Designing a Minibinder Against RecX

The target is the regulatory protein RecX from Chthonomonas.

Target sequence: MDEERLKTARAIALRALARSACSQAQIERRLAKHGCPDDIIAQVIEELKARGWLDDARFAQDWVADRADRKRYGRRRLVEELKARGLTQDLLETTLPPLDPEAELQRARAAVARRWPPGSLAHLEGEALLAEKRRCAAFLARRGFDNTIIKKVLEELTSK

Starting binder sequence: MTELEKLALKILLEALEALKNNEEFKLKEGPYSAKVTKKRVKAKFILDGKEYERKFDITGQSPLSIYDQIVIVLYVLKAEYEEDQ

Here is the predicted structure of the unmutated complex.
């Protein structure tokens, strides 16, 4: 009886992994949704980890490597997305590479380039300048860039 | 190394070489076939007029992660055929 439940749970987990890489929490949620008991879930998770098919550190590294450039997100936003997928702050701190400020700055430049090209605010002053700086800063903050990066981008937009 | 692991490694290594040349990679070996682009792997199992297919996105994944996912997909395709027998 436990062997049949394990077999079913393994098949569910493997079919999910065949579709895309998953975090441990994603597989646990899927198995729980299908009514798998907690001890069966734990056993399947340990089997997948032993095979190397479930690895949250590698999942986080791949997530950041892909989405930083494709979505043009700052590090803070990427960490929020990984936490939503069940990864812990401690794992992320030990697993992710150190922040690279130049790469972050280039991503922030790319994120705003269409709406705020370099020098695009150079003709503004007073209230109009402050309003556009606030809009750009808010946009970058929502994408997860820190204040140091935001400040540098705003300086570049106002330079002549 | 199992036969599916050998096939998955062959698919990965040859696809990486084709992608360096901006080419799609295609392979057929026994009942298995695979197509690899910069964004996606599609794998099929075709035997006795029955066809099973799975595909997955590889954008931003490391070669090791892609290899593991190819192995899993080939295993699932084989298992689906066997379940229908």
């Amino acid at each position: 009886m436990d062997e049949e439940r394990l077999k079913t749970a393994r098949a569910i987990a493997l079919r999910a992994l065949a579709r895309s890489a998953c975090s441990q929490a994603q597989i646990e949620r899927r198995l729980a949704k299908h009514g798998c008991p907690d001890d069966i879930i734990a056993q399947v998770i340990e089997e997948l980890k032993a095979r190397g098919w479930l690895d949250d550190a590698r999942f986080a590294q791949d997530w950041v490597a892909d989405r930083a450039d494709r979505k043009r997100y700052g590090r803070r936003r990427l960490v929020e997305e990984l936490k939503a997928r069940g990864l812990t702050q401690d794992l992320l701190e030990t697993t992710l590479p150190p922040l690279d400020p130049e790469a972050e700055l280039q991503r922030a430049r790319a994120a705003v380039a269409r709406r705020w090209p370099p020098g695009s605010l150079a003709h503004l002053e007073g209230e109009a300048l402050l309003a556009e700086k606030r809009r750009c800063a808010a946009f970058l903050a929502r994408r997860g860039f820190d204040n140091t990066i935001i400040k540098k981008v705003l300086e570049e937009l106002t330079s002549k | 190394m199992t036969e599916l692991e050998k096939l998955a490694l062959k698919i990965l290594l040859e696809a990486l070489e084709a992608l360096k040349n901006n080419e799609e990679f295609k392979l057929k070996e026994g009942p298995y076939s695979a197509k690899v682009t910069k964004k996606r792997v599609k794998a099929k199992f075709i035997l006795d007029g029955k066809e099973y297919e799975r595909k997955f996105d590889i954008t931003g994944q490391s070669p090791l992660s892609i290899y593991d996912q190819i192995v899993i997909v080939l295993y699932v395709l084989k298992a689906e055929y066997e379940e229908d027998q």

All structures and binding outcomes described here were computed, and none was measured.

Trial 1. The mutation I72F replaced an isoleucine in the binder's second helix that packed against target L17, A18 and W53. The variant was predicted to bind far more weakly than the starting design, which remained the incumbent. No reliable binding pose emerged. Phenylalanine is also hydrophobic, but its rigid ring was probably too bulky for the space.

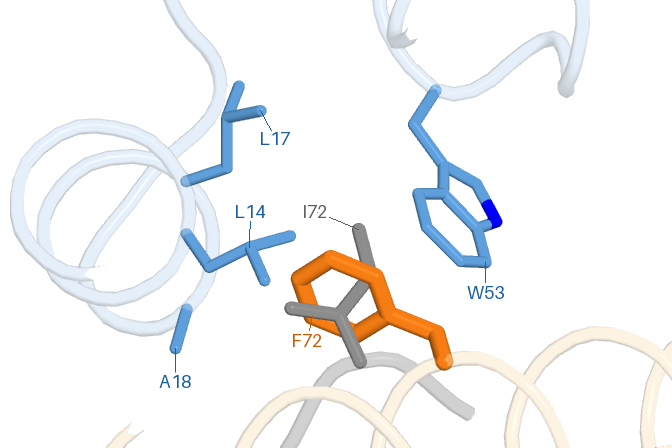
I72F beside target L14, L17, A18 and W53, with the old side chain in gray, the new one in orange and target residues in blue. Here and below, any dashes link polar atoms that lie close in one sampled model; the text follows the consensus of the predictions, so the two can differ.

Trial 2. Binder S65, in the same helix, formed a hydrogen bond with target D62 and was changed by S65E. Predicted affinity fell sharply, and the mutation was discarded. The complex could not be modelled with confidence. A likely cause was the exchange of a small hydrogen-bond donor for a longer, negative side chain that the aspartate would repel.

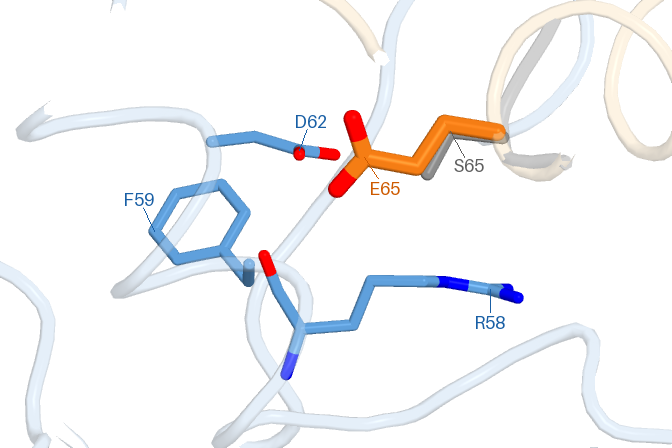
S65E laid onto the earlier design's pose, with target R58, F59 and D62.

Trial 3. Y75E altered a tyrosine of the second helix that rested against target L14. This variant was predicted to bind much more weakly, so the incumbent stood. Its placement on the target was uncertain. Glutamate offers little nonpolar surface to a leucine, and shedding water from its charge may have been costly.

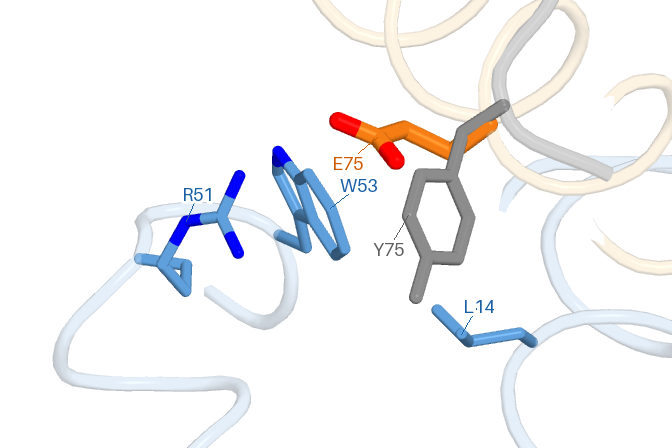
Y75E with target L14, R51 and W53.

Trial 4. Binder Q69, midway along the second helix, hydrogen-bonded to the backbone of target L17 and lay against S20. With Q69D, predicted affinity dropped steeply, and glutamine was retained. The prediction gave no dependable pose. Aspartate is shorter and cannot donate a hydrogen bond to a backbone carbonyl, so it probably could not reproduce the glutamine's link.

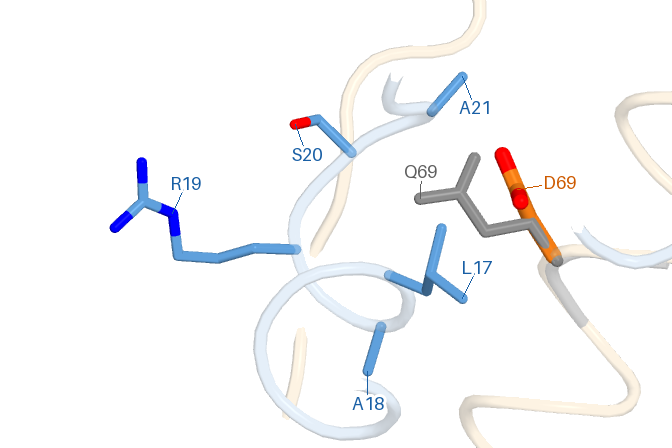
Q69D laid onto the earlier design's pose, with target L17, A18, R19, S20 and A21.

Trial 5. T59A changed a binder loop residue that only grazed target D66 and R70. Predicted affinity was essentially unchanged, and the starting design stayed the incumbent. The alanine still brushed D66, while binder V76 picked up a contact with target A18. The threonine apparently contributed little that alanine could not.

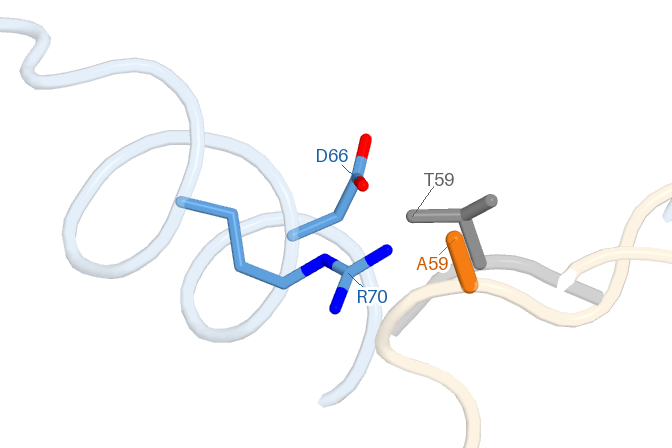
T59A with target D66 and R70.

Trial 6. Q69M returned to the binder glutamine that bonded to the backbone of target L17 and touched S20. The variant was predicted to bind far more weakly and was set aside. Again no trustworthy pose was found. Methionine has roughly the reach of glutamine but lacks its amide, which suggested that length alone was insufficient and that the hydrogen bond mattered.

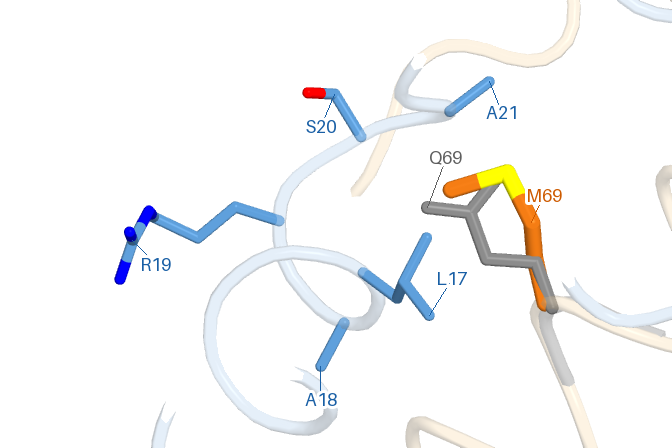
Q69M with target L17, A18, R19, S20 and A21.

Trial 7. Binder F56, on the fourth strand, made only glancing contact with target A18 and R19 before the mutation F56E. A large fall in predicted affinity followed, leaving the incumbent in place. The variant had no well-defined pose. Such faint contacts did not explain the loss, although the ring may have supported the binder's own fold.

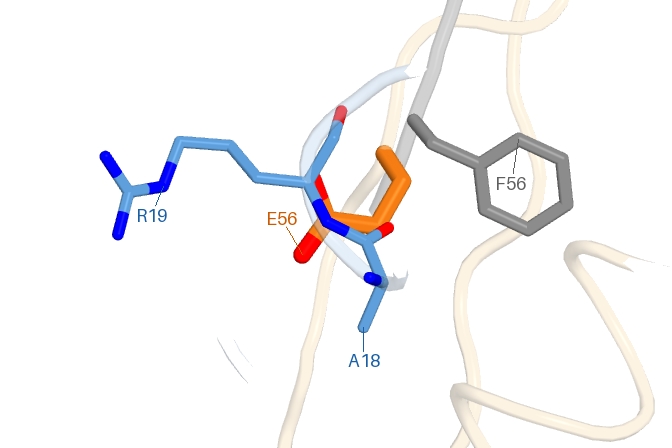
F56E with target A18 and R19.

Trial 8. I72V shortened the binder isoleucine that sat against target L17, A18 and W53. Predicted affinity fell, though less than with phenylalanine, and isoleucine was kept. The pose was again unreliable. Valine preserves the branched shape but has one carbon fewer, and it probably left this hydrophobic site underfilled.

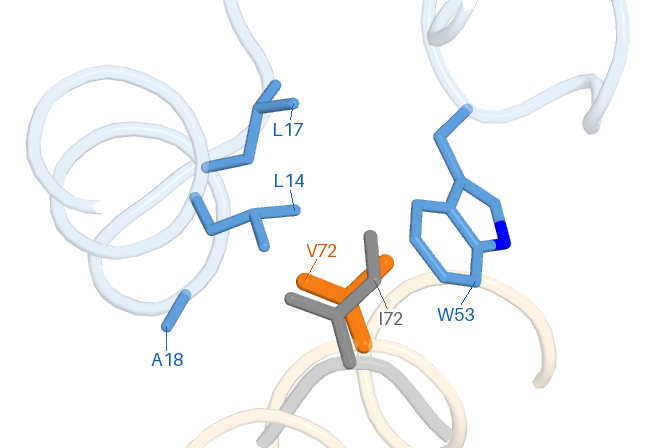
I72V with target L14, L17, A18 and W53.

Trial 9. T59R revisited the binder loop threonine at the fringe of target D66 and R70. The variant was predicted to bind more tightly and became the incumbent. The arginine packed against R70, and binder V76 gained contacts with target R15 and A18. Arginine's long side chain could plausibly reach surface that threonine and alanine could not. It also brought two positive charges close together, but the added packing, perhaps helped by the acidic D66 nearby, seemed to outweigh the repulsion.

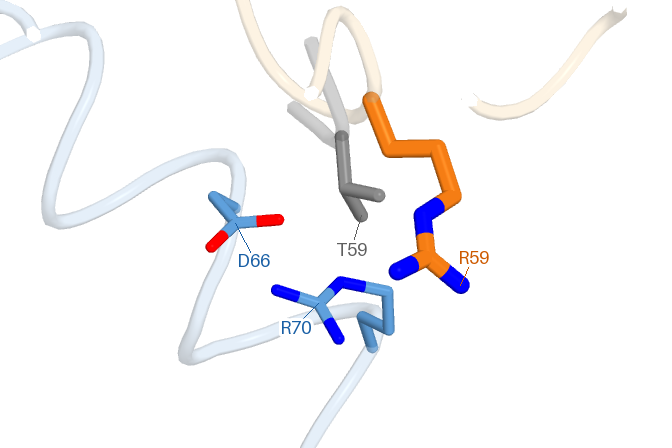
T59R with target D66 and R70.

Trial 10. In the new incumbent, Y75L replaced the binder tyrosine that leaned on target L14. Predicted affinity rose, and the mutation was carried forward with T59R. The leucine packed against target W53 instead. Taken with the glutamate variant, this suggested that the position needed a nonpolar surface, and that a compact aliphatic group fitted better than a phenol ring.

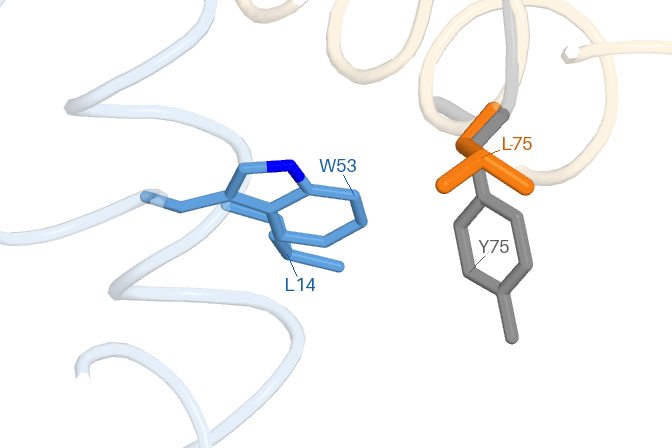
Y75L with target L14 and W53.

Trial 11. Binder I72, which by now contacted target L14 as well as L17, A18 and W53, was changed by I72W. The variant was predicted to bind much more weakly, and the incumbent was retained. No convincing pose was obtained. Tryptophan probably overfilled the site, and the losses with both larger and smaller residues pointed to a close fit around isoleucine.

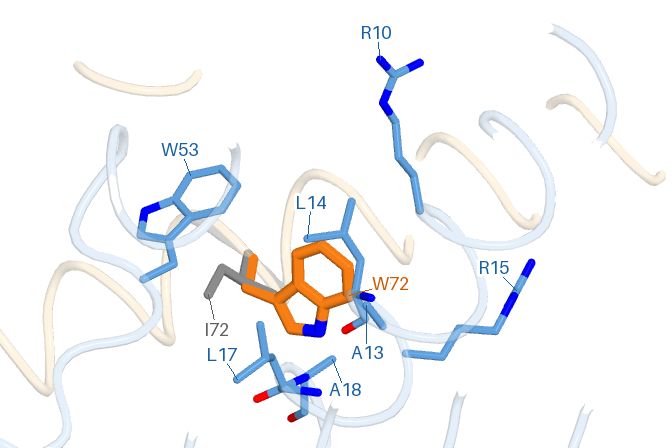
I72W laid onto the earlier design's pose, with target R10, A13, L14, R15, L17, A18 and W53.

Trial 12. L64Y altered a leucine near the start of the binder's second helix that packed against target R58. Predicted affinity fell, so the mutation was dropped. The tyrosine made no lasting contact with the target. Leucine may have nestled against the arginine's hydrocarbon stem in a way that the longer, flat ring could not.

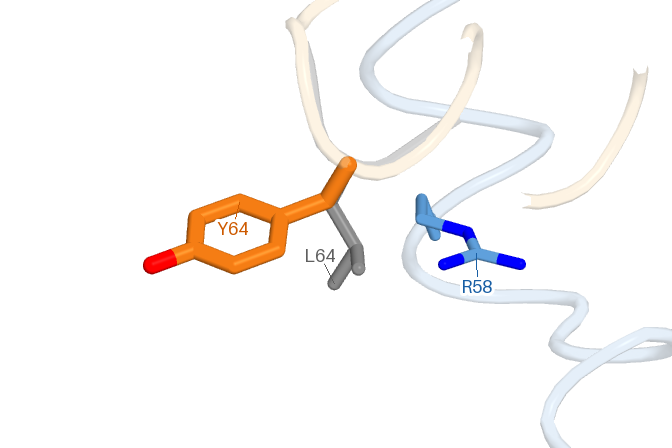
L64Y with target R58.

Trial 13. E5, in the binder's first helix, formed a salt bridge with target R51 in the incumbent. The E5Q variant was predicted to bind more weakly and was not adopted. The glutamine held no persistent contact with RecX. Because the two side chains are nearly the same size, the missing negative charge was the likeliest cause.

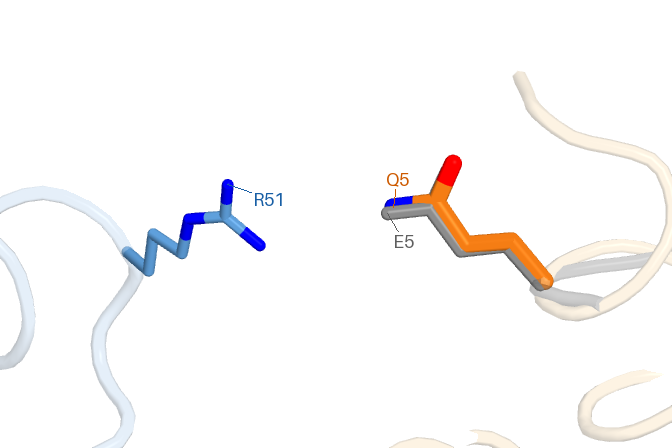
E5Q with target R51.

Trial 14. G60K added a side chain to a binder loop glycine that lay lightly against target D62, A65 and D66. Predicted affinity declined, and glycine stayed. The lysine packed on D66 and formed a salt bridge with target D69, but binder L64 lost its contact with target R58, and binder Q69 its contact with target S20. The new side chain may have shifted the loop and the adjoining helix, costing more than the salt bridge supplied.

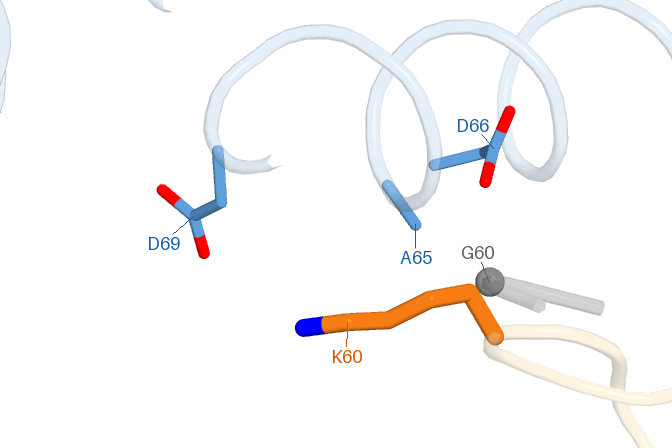
G60K with target A65, D66 and D69.

Trial 15. S62L/Q69N changed two binder residues together. S62, in the loop, skimmed target D62, while Q69 hydrogen-bonded to the backbone of target L17 and A18 and touched S20. The pair was predicted to bind far more weakly, and neither mutation was kept. L62 packed on target R58 and made a backbone hydrogen bond to D62, and binder Q61 gained packing on D62, but N69 had no stable contact. An amide too short to reach the backbone would fit the earlier results at position 69, although the effects of the two mutations could not be separated.

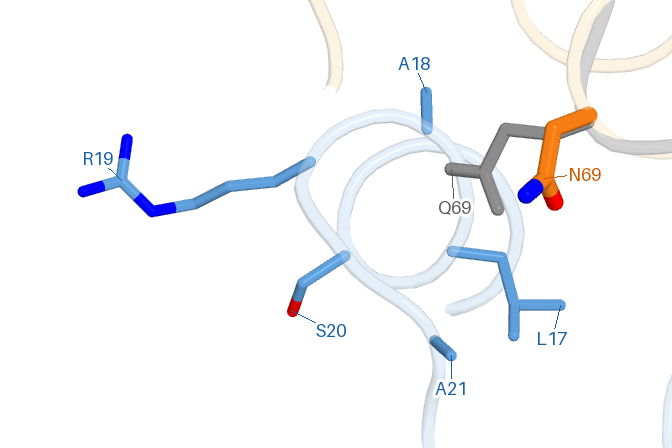
Q69N with target L17, A18, R19, S20 and A21.

Trial 16. D57S/Q61M altered a residue on the binder's fourth strand and another in the following loop, neither of which made consistent contact with the target. Predicted affinity rose, and this variant became the incumbent. S57 still had no regular partner, whereas M61 packed against target D62 and binder S62 gained a backbone hydrogen bond to that aspartate. Contacts of binder Q69 with target S20 and of binder I72 with target L14 were lost. Better seating of the loop may have helped, as may removing a negative charge near an acidic patch, but neither mutation was tested alone.

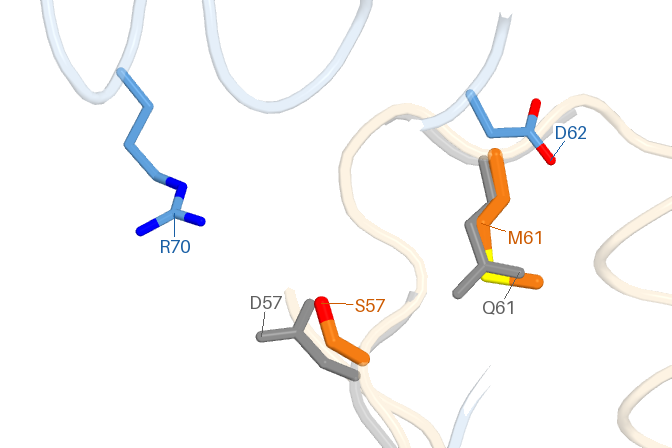
Q61M and D57S with target D62 and R70.

Trial 17. G60E/E83Q changed the binder loop glycine that brushed target D62, A65 and D66, along with a glutamate at the end of the second helix that formed a salt bridge with target R15. Predicted affinity fell heavily, and the incumbent was unchanged. E60 packed on D66, and Q83 kept a hydrogen bond to R15 in place of the salt bridge. Binder M61 and S62 lost their interactions with target D62, and binder L64 lost its packing on target R58, as it had with G60K. A side chain at position 60 may again have displaced the loop, this time adding charge repulsion, but E83Q could also have contributed.

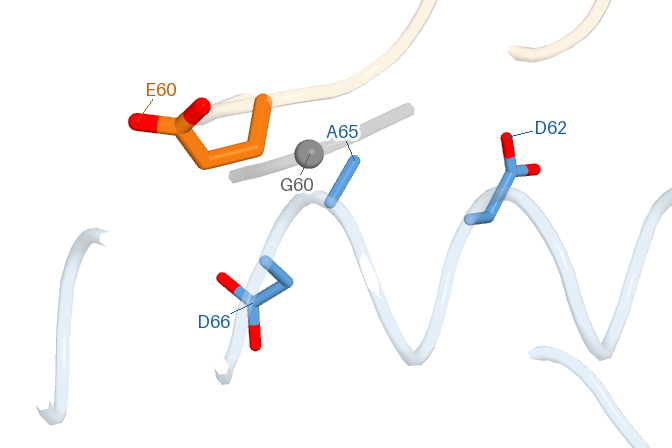
G60E with target D62, A65 and D66.

The best design overall was the incumbent from trial 16, carrying D57S/T59R/Q61M/Y75L. It was predicted to bind far more tightly than the starting design, and its interface was modelled with confidence.

Final binder sequence: MTELEKLALKILLEALEALKNNEEFKLKEGPYSAKVTKKRVKAKFILDGKEYERKFSIRGMSPLSIYDQIVIVLLVLKAEYEEDQ

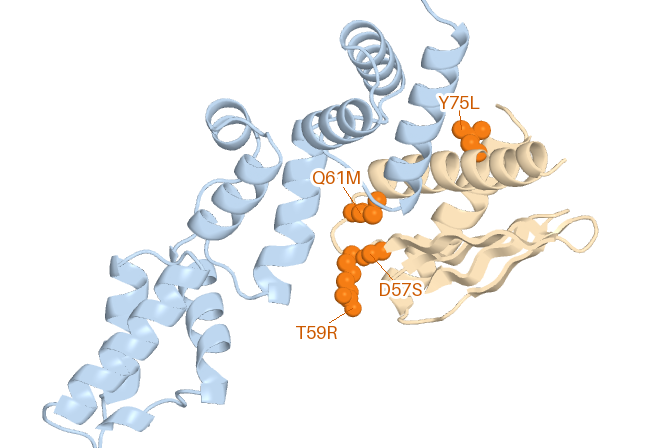
The whole final complex, with the target in pale blue, the binder in pale orange and the side chains that differ from the start as orange spheres.

For this target, the predictions favored a binder helix presenting closely fitted aliphatic side chains to the patch formed by target L14, L17, A18 and W53. Binder I72 lay at its center, supported by V71, V73 and V76, and leucine was preferred at 75. Along the same helix, they favored glutamine at 69 to reach the target backbone, serine at 65 to hydrogen-bond with target R58 and D62, and leucine at 64 against R58. Acidic binder residues paired with target arginines: E5 with R51, D68 with R58 and E83 with R15, although only the first pairing was tested in isolation. In the binder loop, the preferred combination was arginine at 59 against target D66 and R70, glycine at 60, and methionine at 61 together with serine at 57.

The predictions disfavored aromatic or smaller residues at binder position 72, tyrosine at 64, every tested replacement of Q69, loss of the charge at 5, and glutamate at 56, 65 or 75. They also weighed against long, charged side chains at 60, where new contacts came with the loss of established ones.